The target is an Hpt domain-containing protein from Blautia.

Target sequence: MNLAECYGEMGADYQGTMQRLCSEKLIERIVLKFLEDPSFGQLQEGLEMHNHQQAFQAAHTLKGISQNLGFTKLGEASAELTDSLRKALDSTAYVQFEQVKSEYTTAIRTIEKYREGK

Starting nanobody, numbered sequentially along the chain: QVQLQESGGGLVQPGGSLRLSCAASGRIPLNWRLGWFRQAPGKGREFVASIRLLTGYADYTDSVKGRFTISRDNAKNTMYLQMNNLKPEDTATYYCARRKPGVAGFGEEDFDHWGQGTQVTVSS

Here is the predicted structure of the unmutated complex.
């Protein structure tokens, strides 16, 4: 599986990302580094501990990273959660977190599969 | 702070099997990657296997591929190492630990939250 196919499996925007970053080697490096990014864990921890500031900051960071990498589905889910957390930490945020978790899990699995096949 | 504790070690003959457990003192965050290391007397800790709790994706050192299987049960906050076809060279103290956030390596320095260890002895 090549990098474009990796993006295709997760429904991500490879062409847009290539236009912004102009280097497949750079995109690959950042995509592989995403496997170790702490933002999702910080978001989950913030929500579980009812730490509104931590949850908001982590969601906002995950949104930014996802948008920069062209991870459209994760970016959209993270943006919705970020917008809700900007207002309040309530039941809406916990529901939206499940979509973020689903999209994050898909992205991580796809990148792991890509790395395995290299 | 979550603490990790190993169990399941023992004495077995070559060709035998053991299943190690690494139990957490509380809920383990899903973003954690846990690993098994082993240490023979007079040597440093060497990487054996790791698992990403979220996805179940596993890595193994070459010498254990096909013989050892790492797994987890997130509901029980426990990671396992199924060790089959054991050899005398597998004799060591086995430790579980967490890979530090933001690192990609499998060295001893890349892990923390070390457990106390469990002894595995494979004797002919």
């Amino acid at each position: 599986m090549n990098l474009a196919e990796c993006y295709g499996e997760m429904g991500a925007d490879y062409q847009g990302t290539m236009q912004r970053l102009c280097s497949e080697k750079l995109i690959e490096r950042i995509v592989l580094k995403f496997l170790e990014d702490p933002s999702f864990g910080q978001l989950q921890e913030g929500l579980e501990m009812h730490n509104h500031q931590q949850a908001f900051q982590a969601a906002h960071t995950l949104k930014g990273i996802s948008q920069n990498l062209g991870f459209t589905k994760l970016g959209e889910a993270s943006a919705e959660l970020t917008d809700s957390l900007r207002k309040a930490l309530d039941s809406t945020a916990y529901v939206q977190f499940e979509q973020v978790k689903s999209e994050y899990t898909t992205a991580i699995r796809t990148i792991e599969k890509y790395r395995e096949g290299k | 702070q979550v603490q990790l504790q190993e169990s399941g070690g023992g004495l077995v003959q070559p060709g035998g099997s053991l299943r190690l457990s690494c139990a957490a003192s509380g809920r383990i965050p899903l973003n954690w990657r846990l690993g098994w290391f082993r240490q023979a007397p007079g040597k440093g800790r060497e990487f054996v296997a790791s698992i990403r709790l979220l996805t179940g994706y596993a890595d193994y050192t070459d010498s254990v591929k096909g013989r050892f299987t790492i797994s987890r049960d997130n509901a029980k906050n426990t990671m396992y190492l199924q060790m089959n076809n054991l050899k005398p060279e597998d004799t060591a103290t086995y430790y579980c630990a967490r890979r530090k956030p933001g690192v990609a390596g499998f060295g001893e320095e890349d892990f923390d939250h070390w457990g106390q260890g469990t002894q595995v002895t494979v004797s002919s």

All structures and binding effects described here come from computation, not from measurement.

## Mutant 1: T55D

The starting design served as the first reference. In its CDR2, T55 rested against the target's I108, R109 and E112 and hydrogen-bonded to E112. This mutant made the edit T55D.

The predicted effect on binding was strongly detrimental, and the edit was dropped. The mutant could not be placed reliably on the target. Aspartate probably put a negative charge too close to E112, while giving up the methyl group that suits a neighbor like I108.

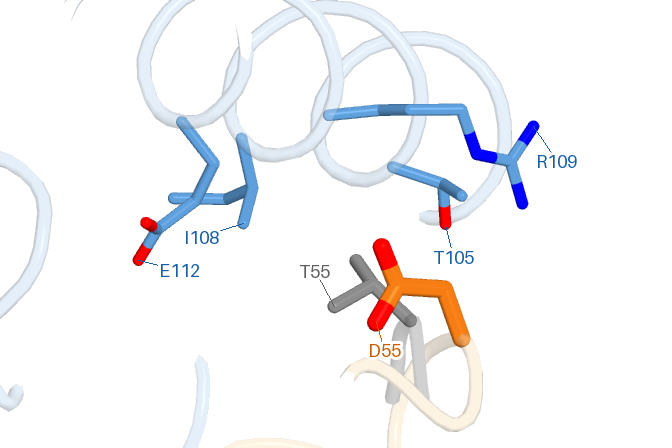
T55D beside target residues T105, I108, R109 and E112, with the old side chain in gray, the new one in orange and the target's residues in blue. These views use one predicted model apiece and draw its polar contacts as dashes; the description keeps to bonds found in a majority of the models.

## Mutant 2: L54N

Next door in CDR2, L54N replaced a leucine that lay against the target's Y104 and T105.

The variant's predicted affinity fell sharply, so the leucine stayed. No dependable binding mode emerged. Asparagine is close to leucine in size but polar, which suggests that this patch of helix needs a hydrophobic partner.

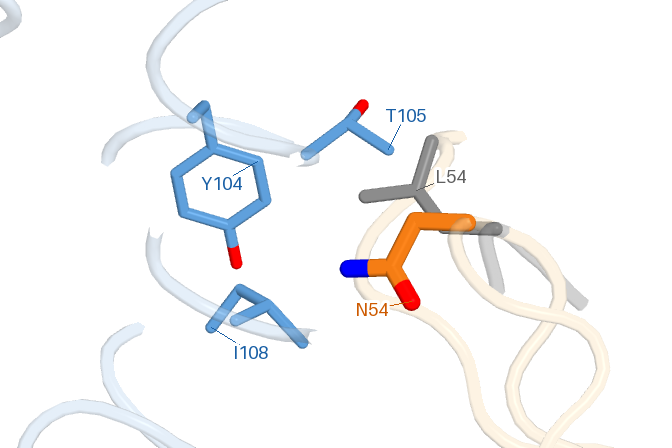
L54N with target residues Y104, T105 and I108.

## Mutant 3: R52K and T55K

This mutant combined R52K and T55K. The binder's R52, also in CDR2, formed salt bridges with the target's E36 and E112, hydrogen-bonded to the backbone of L35 and leaned on I108. T55 touched I108, R109 and E112.

The double mutant was predicted to be a much weaker hit than the reference and was set aside. Its position on the target was uncertain. Lysine keeps arginine's charge but lacks the broad guanidinium group that can reach several partners at once, and a lysine at 55 would sit near the target's positive R109. Either edit could have been responsible.

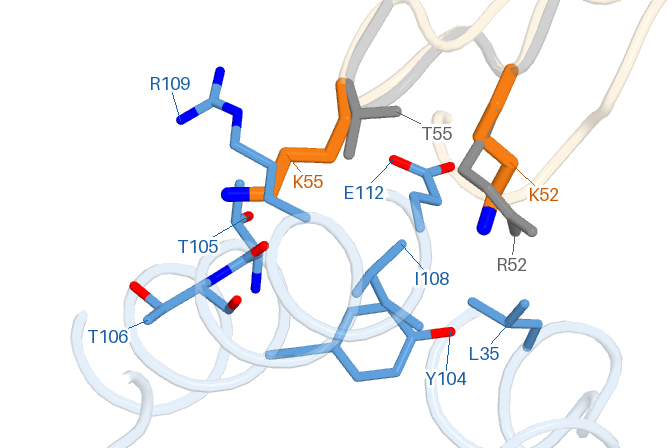
R52K and T55K laid onto the reference's pose, with target residues including L35, I108, R109 and E112.

## Mutant 4: T55L and Y57V

T55L and Y57V changed two CDR2 residues facing the target's E112. T55 hydrogen-bonded to it, and Y57 lay against it.

The computed effect on binding was very unfavorable, and neither edit was kept. The model found no convincing arrangement for the complex. Leucine cannot make threonine's hydrogen bond and valine covers less surface than tyrosine, though the pair did not reveal which loss mattered.

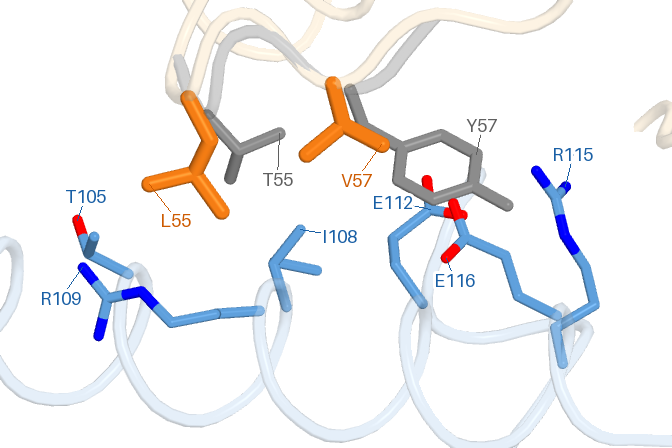
T55L and Y57V with target residues including I108, R109, E112 and E116.

## Mutant 5: R27L and L30V

In CDR1, R27L replaced an arginine that formed a salt bridge with the target's E48. L30V shortened a residue whose backbone hydrogen-bonded to Q44.

Predicted affinity increased, and this mutant became the reference. V30 kept the backbone bond, while L27 only grazed E48. The salt bridge was evidently dispensable, perhaps because exposed charge pairs compete with water. The contacts did not explain the gain, and neither edit can take the credit alone.

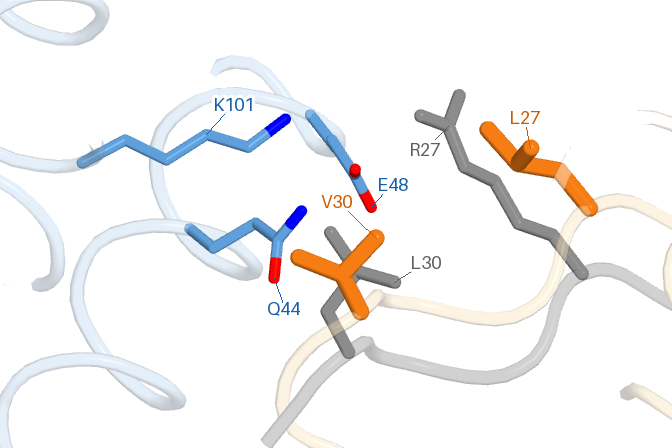
R27L and L30V with target residues Q44, E48 and K101.

## Mutant 6: R52L and L54H

R52L replaced the arginine linking the target's L35, E36, I108 and E112. L54H replaced the leucine on Y104 and T105.

This binder was a far weaker predicted hit, leaving the reference unchanged. It had no trustworthy pose. Leucine can make none of arginine's polar side-chain contacts, and histidine, like asparagine earlier, brings polarity to position 54. Both may have contributed.

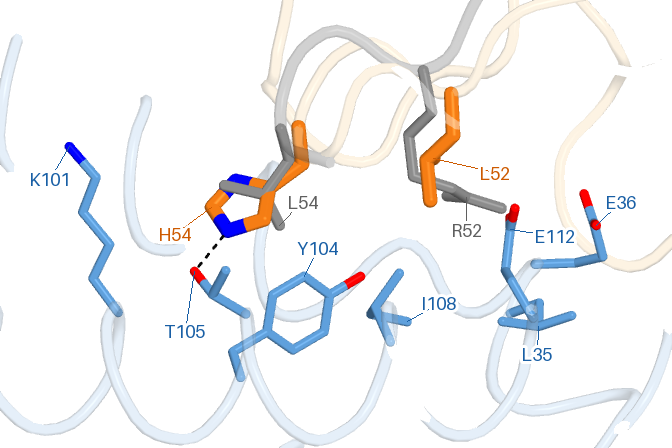
R52L and L54H with target residues including L35, E36, Y104, T105 and E112.

## Mutant 7: W32Y

W32Y altered a CDR1 tryptophan that had no consistent contact with the target.

The modelled effect on binding was favorable, and Y32 joined the reference. The tyrosine only brushed the target's G41, but over in CDR3 the binder's G102 gained a backbone-to-backbone hydrogen bond with E36. The benefit may therefore have been indirect, with the smaller ring letting the loops settle closer to the target.

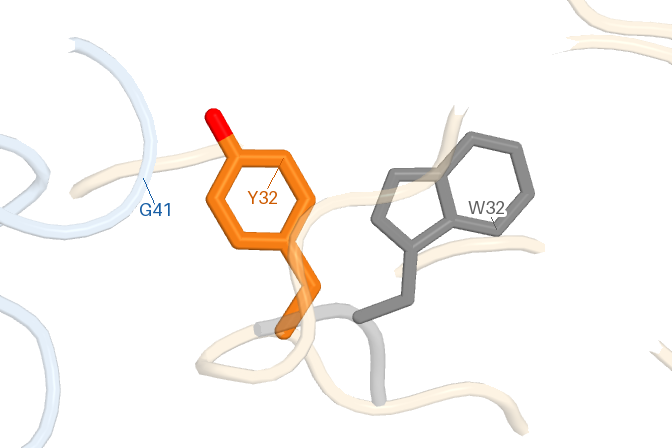
W32Y with target residue G41.

## Mutant 8: P29Y and G102Y

P29Y replaced a CDR1 proline sitting against the target's G41. G102Y replaced the CDR3 glycine whose backbone bonded to E36.

The variant's expected affinity dropped steeply, and both edits were discarded. No pose could be assigned with confidence. Because G41 has no side chain, the binder can approach the helix closely there, and a tyrosine might not fit. Losing proline's rigidity or crowding CDR3 could also explain the result.

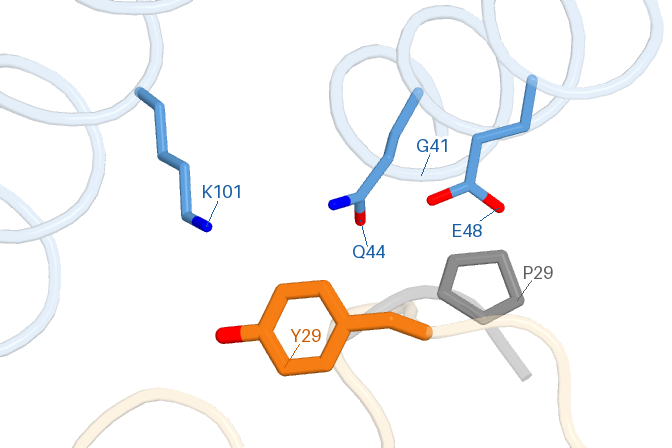
P29Y with target residues G41, Q44, E48 and K101.

## Mutant 9: L54K

L54K put a lysine in place of the CDR2 leucine touching the target's Y104 and T105.

The prediction was a much weaker hit than the reference, so L54 remained. The binding mode was unresolved. Lysine's hydrocarbon stem apparently could not stand in for leucine, and its charge would lie near the target's K101. Every polar replacement here was consistent with a need for hydrophobic contact.

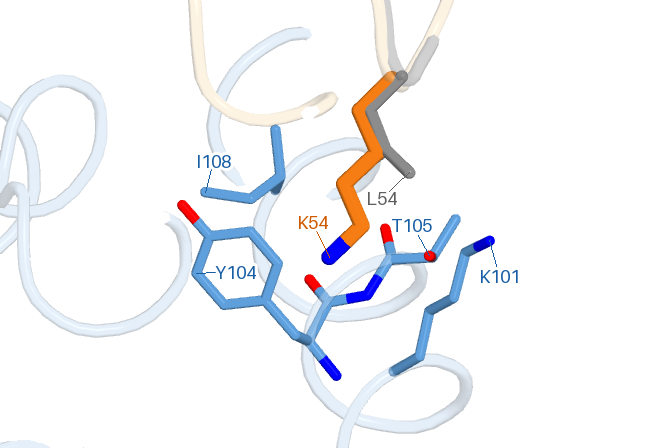
L54K laid onto the reference's pose, with target residues K101, Y104, T105 and I108.

## Mutant 10: V30T and Y57S

V30T changed a valine that now both touched the target's Q44 and bonded to it through the backbone. Y57S removed the ring lying on E112.

The predicted effect on binding was neutral, and the reference stood. T30 kept valine's contacts and added a hydrogen bond to Q44, while S57 hardly reached E112. Either both changes mattered little or they offset each other. The ring at 57 was not essential here, which points tentatively to T55L as the problem in mutant 4.

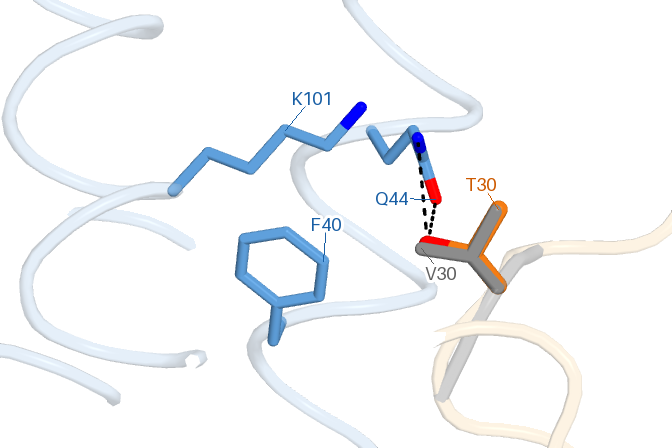
V30T with target residues F40, Q44 and K101.

## Mutant 11: R52K and Y57P

R52K again swapped the arginine bridging the target's E36 and E112, this time alongside Y57P, at the tyrosine resting on E112.

Computed affinity decreased greatly, and the pair was not adopted. The model could not settle on a complex. Lysine may have failed to reproduce arginine's network, but proline restricts the backbone and could have distorted CDR2 by itself.

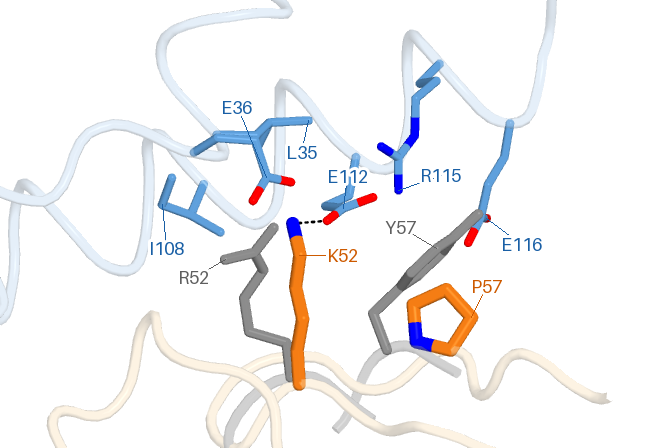
R52K and Y57P with target residues including L35, E36, I108 and E112.

## Mutant 12: V30I and Y57F

V30I slightly enlarged the residue against the target's Q44, and Y57F took the hydroxyl off the ring against E112.

This binder was predicted to be a comparable hit and did not replace the reference. I30 made the same contacts as valine, and F57 touched both E112 and E116. These conservative edits seem to have preserved the fit without adding much.

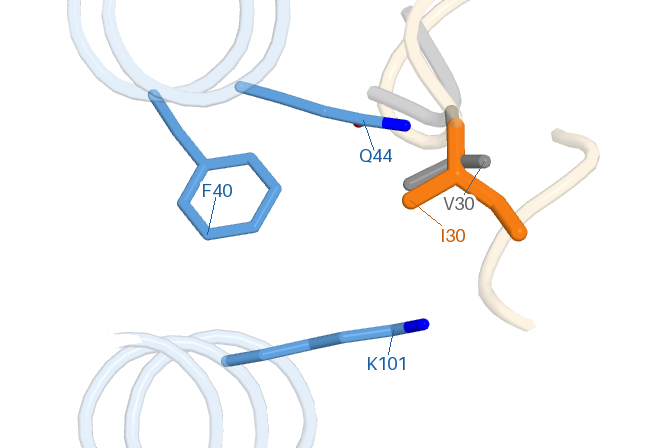
V30I with target residues F40, Q44 and K101.

## Mutant 13: V30L and R33K

V30L restored the original leucine beside the target's Q44. R33K changed a CDR1 arginine that sat near the target's like-charged R115. Its salt bridge to E36, present in the starting design, was absent from the reference.

The predicted effect on binding was favorable, and both edits entered the reference. L30 made the same contacts as valine, and K33 was still near R115, so the contacts offered no clear explanation. Lysine might fit more comfortably beside R115, but the two edits were not tested separately.

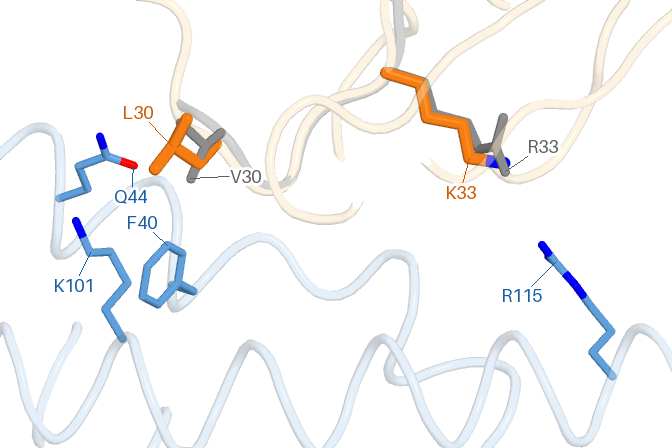
V30L and R33K with target residues F40, Q44, K101 and R115.

## Mutant 14: N31S

N31S shortened a CDR1 asparagine that hydrogen-bonded to the backbone of the target's D37 and nestled against F40 and Y104.

Predicted affinity was maintained, and the reference kept N31. Of those partners, serine retained only Y104. Elsewhere, the binder's L30 stopped packing against Q44, and Y57 gained a hydrogen bond to E116. Small adjustments across the interface may have compensated for the losses.

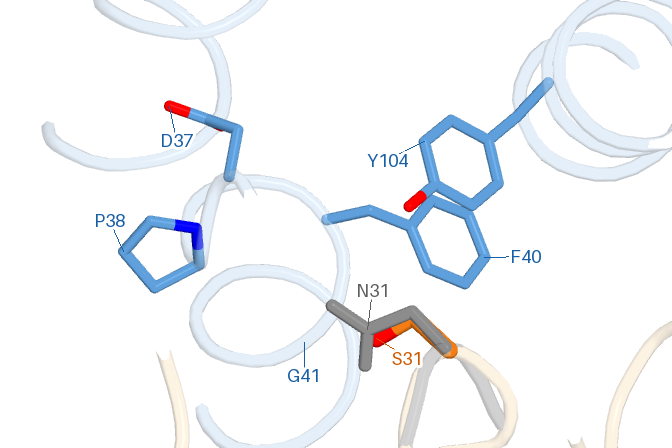
N31S with target residues D37, P38, F40, G41 and Y104.

## Mutant 15: L30S

L30S replaced the leucine that lay against the target's Q44 and bonded to it through the backbone.

The result was a predicted hit on a par with the reference, which stayed in place. S30 kept the backbone bond and traded the packing for another hydrogen bond to Q44, while the binder's N31 lost its bond to D37. The backbone bond survived with every residue tried at 30, which probably explains this position's tolerance.

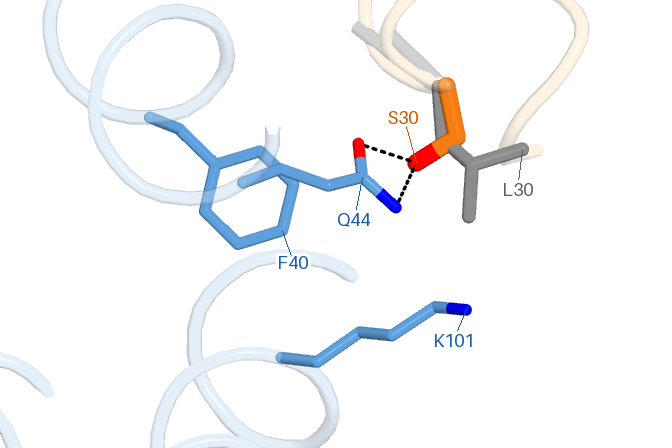
L30S with target residues F40, Q44 and K101.

## Mutant 16: G102Q

G102Q added a side chain to the CDR3 glycine whose backbone bonded to that of the target's E36.

The computed effect on binding was neutral, and the edit was not carried forward. Q102 preserved the bond and also touched P38. Glycine was therefore not required, although a flexible glutamine may fit where the tyrosine of mutant 8 would not.

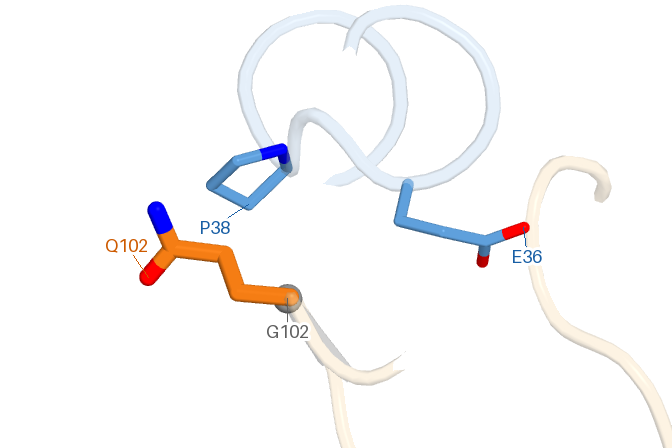
G102Q with target residues E36 and P38.

## Mutant 17: L27T and G102S

L27T shortened a leucine that by now rested against the target's E45 and E48. G102S changed the glycine bonded to E36.

The variant's predicted affinity decreased, and the reference was retained. S102 kept the backbone bond, but T27 made only a glancing contact with E48, and the binder's L30 no longer packed against Q44. Since position 102 had accepted glutamine, looser CDR1 packing seems the likelier cause, though L27T was not tested alone.

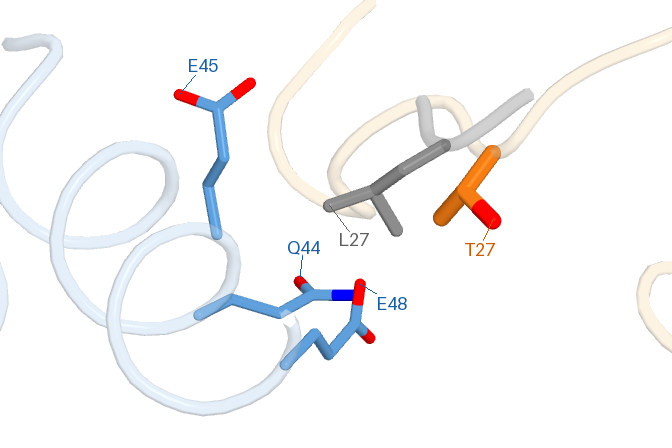
L27T with target residues Q44, E45 and E48.

## The final design

The best design was mutant 13, which differed from the start by R27L, W32Y and R33K, with position 30 back to leucine. It was predicted to bind far better than the starting design, and its interface was modelled with confidence.

Final sequence: QVQLQESGGGLVQPGGSLRLSCAASGLIPLNYKLGWFRQAPGKGREFVASIRLLTGYADYTDSVKGRFTISRDNAKNTMYLQMNNLKPEDTATYYCARRKPGVAGFGEEDFDHWGQGTQVTVSS

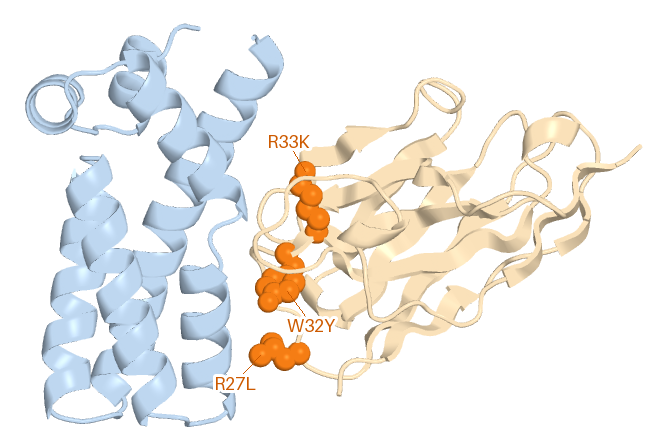
The final complex, with the target in pale blue, the binder in pale orange and the side chains that differ from the start as orange spheres.

## What this target wants

The predictions favor leaving the center of CDR2 intact. That means a hydrophobic leucine at 54 against the target's Y104 and T105, and a small, uncharged threonine at 55 hydrogen-bonding to E112. It probably also means arginine at 52 to reach L35, E36 and E112, although that residue was only ever changed alongside another. The binder's R99 also formed a salt bridge with E36 but was never varied.

In CDR1, the predictions favor tyrosine over tryptophan at 32. Less certainly, since they were tested in pairs, they favor leucine at 27 against the target's E45 and E48, proline at 29 against G41, and lysine at 33. Binder positions 30 and 102 held Q44 and E36 through their backbones and accepted some variety in side chain. Position 31 accepted serine, and 57 accepted serine or phenylalanine in paired edits.

The clearest things to avoid are polar or charged residues at 54 and aspartate at 55. Replacing R52, lengthening the side chain at 55, and putting tyrosines at both 29 and 102 also accompanied large predicted losses.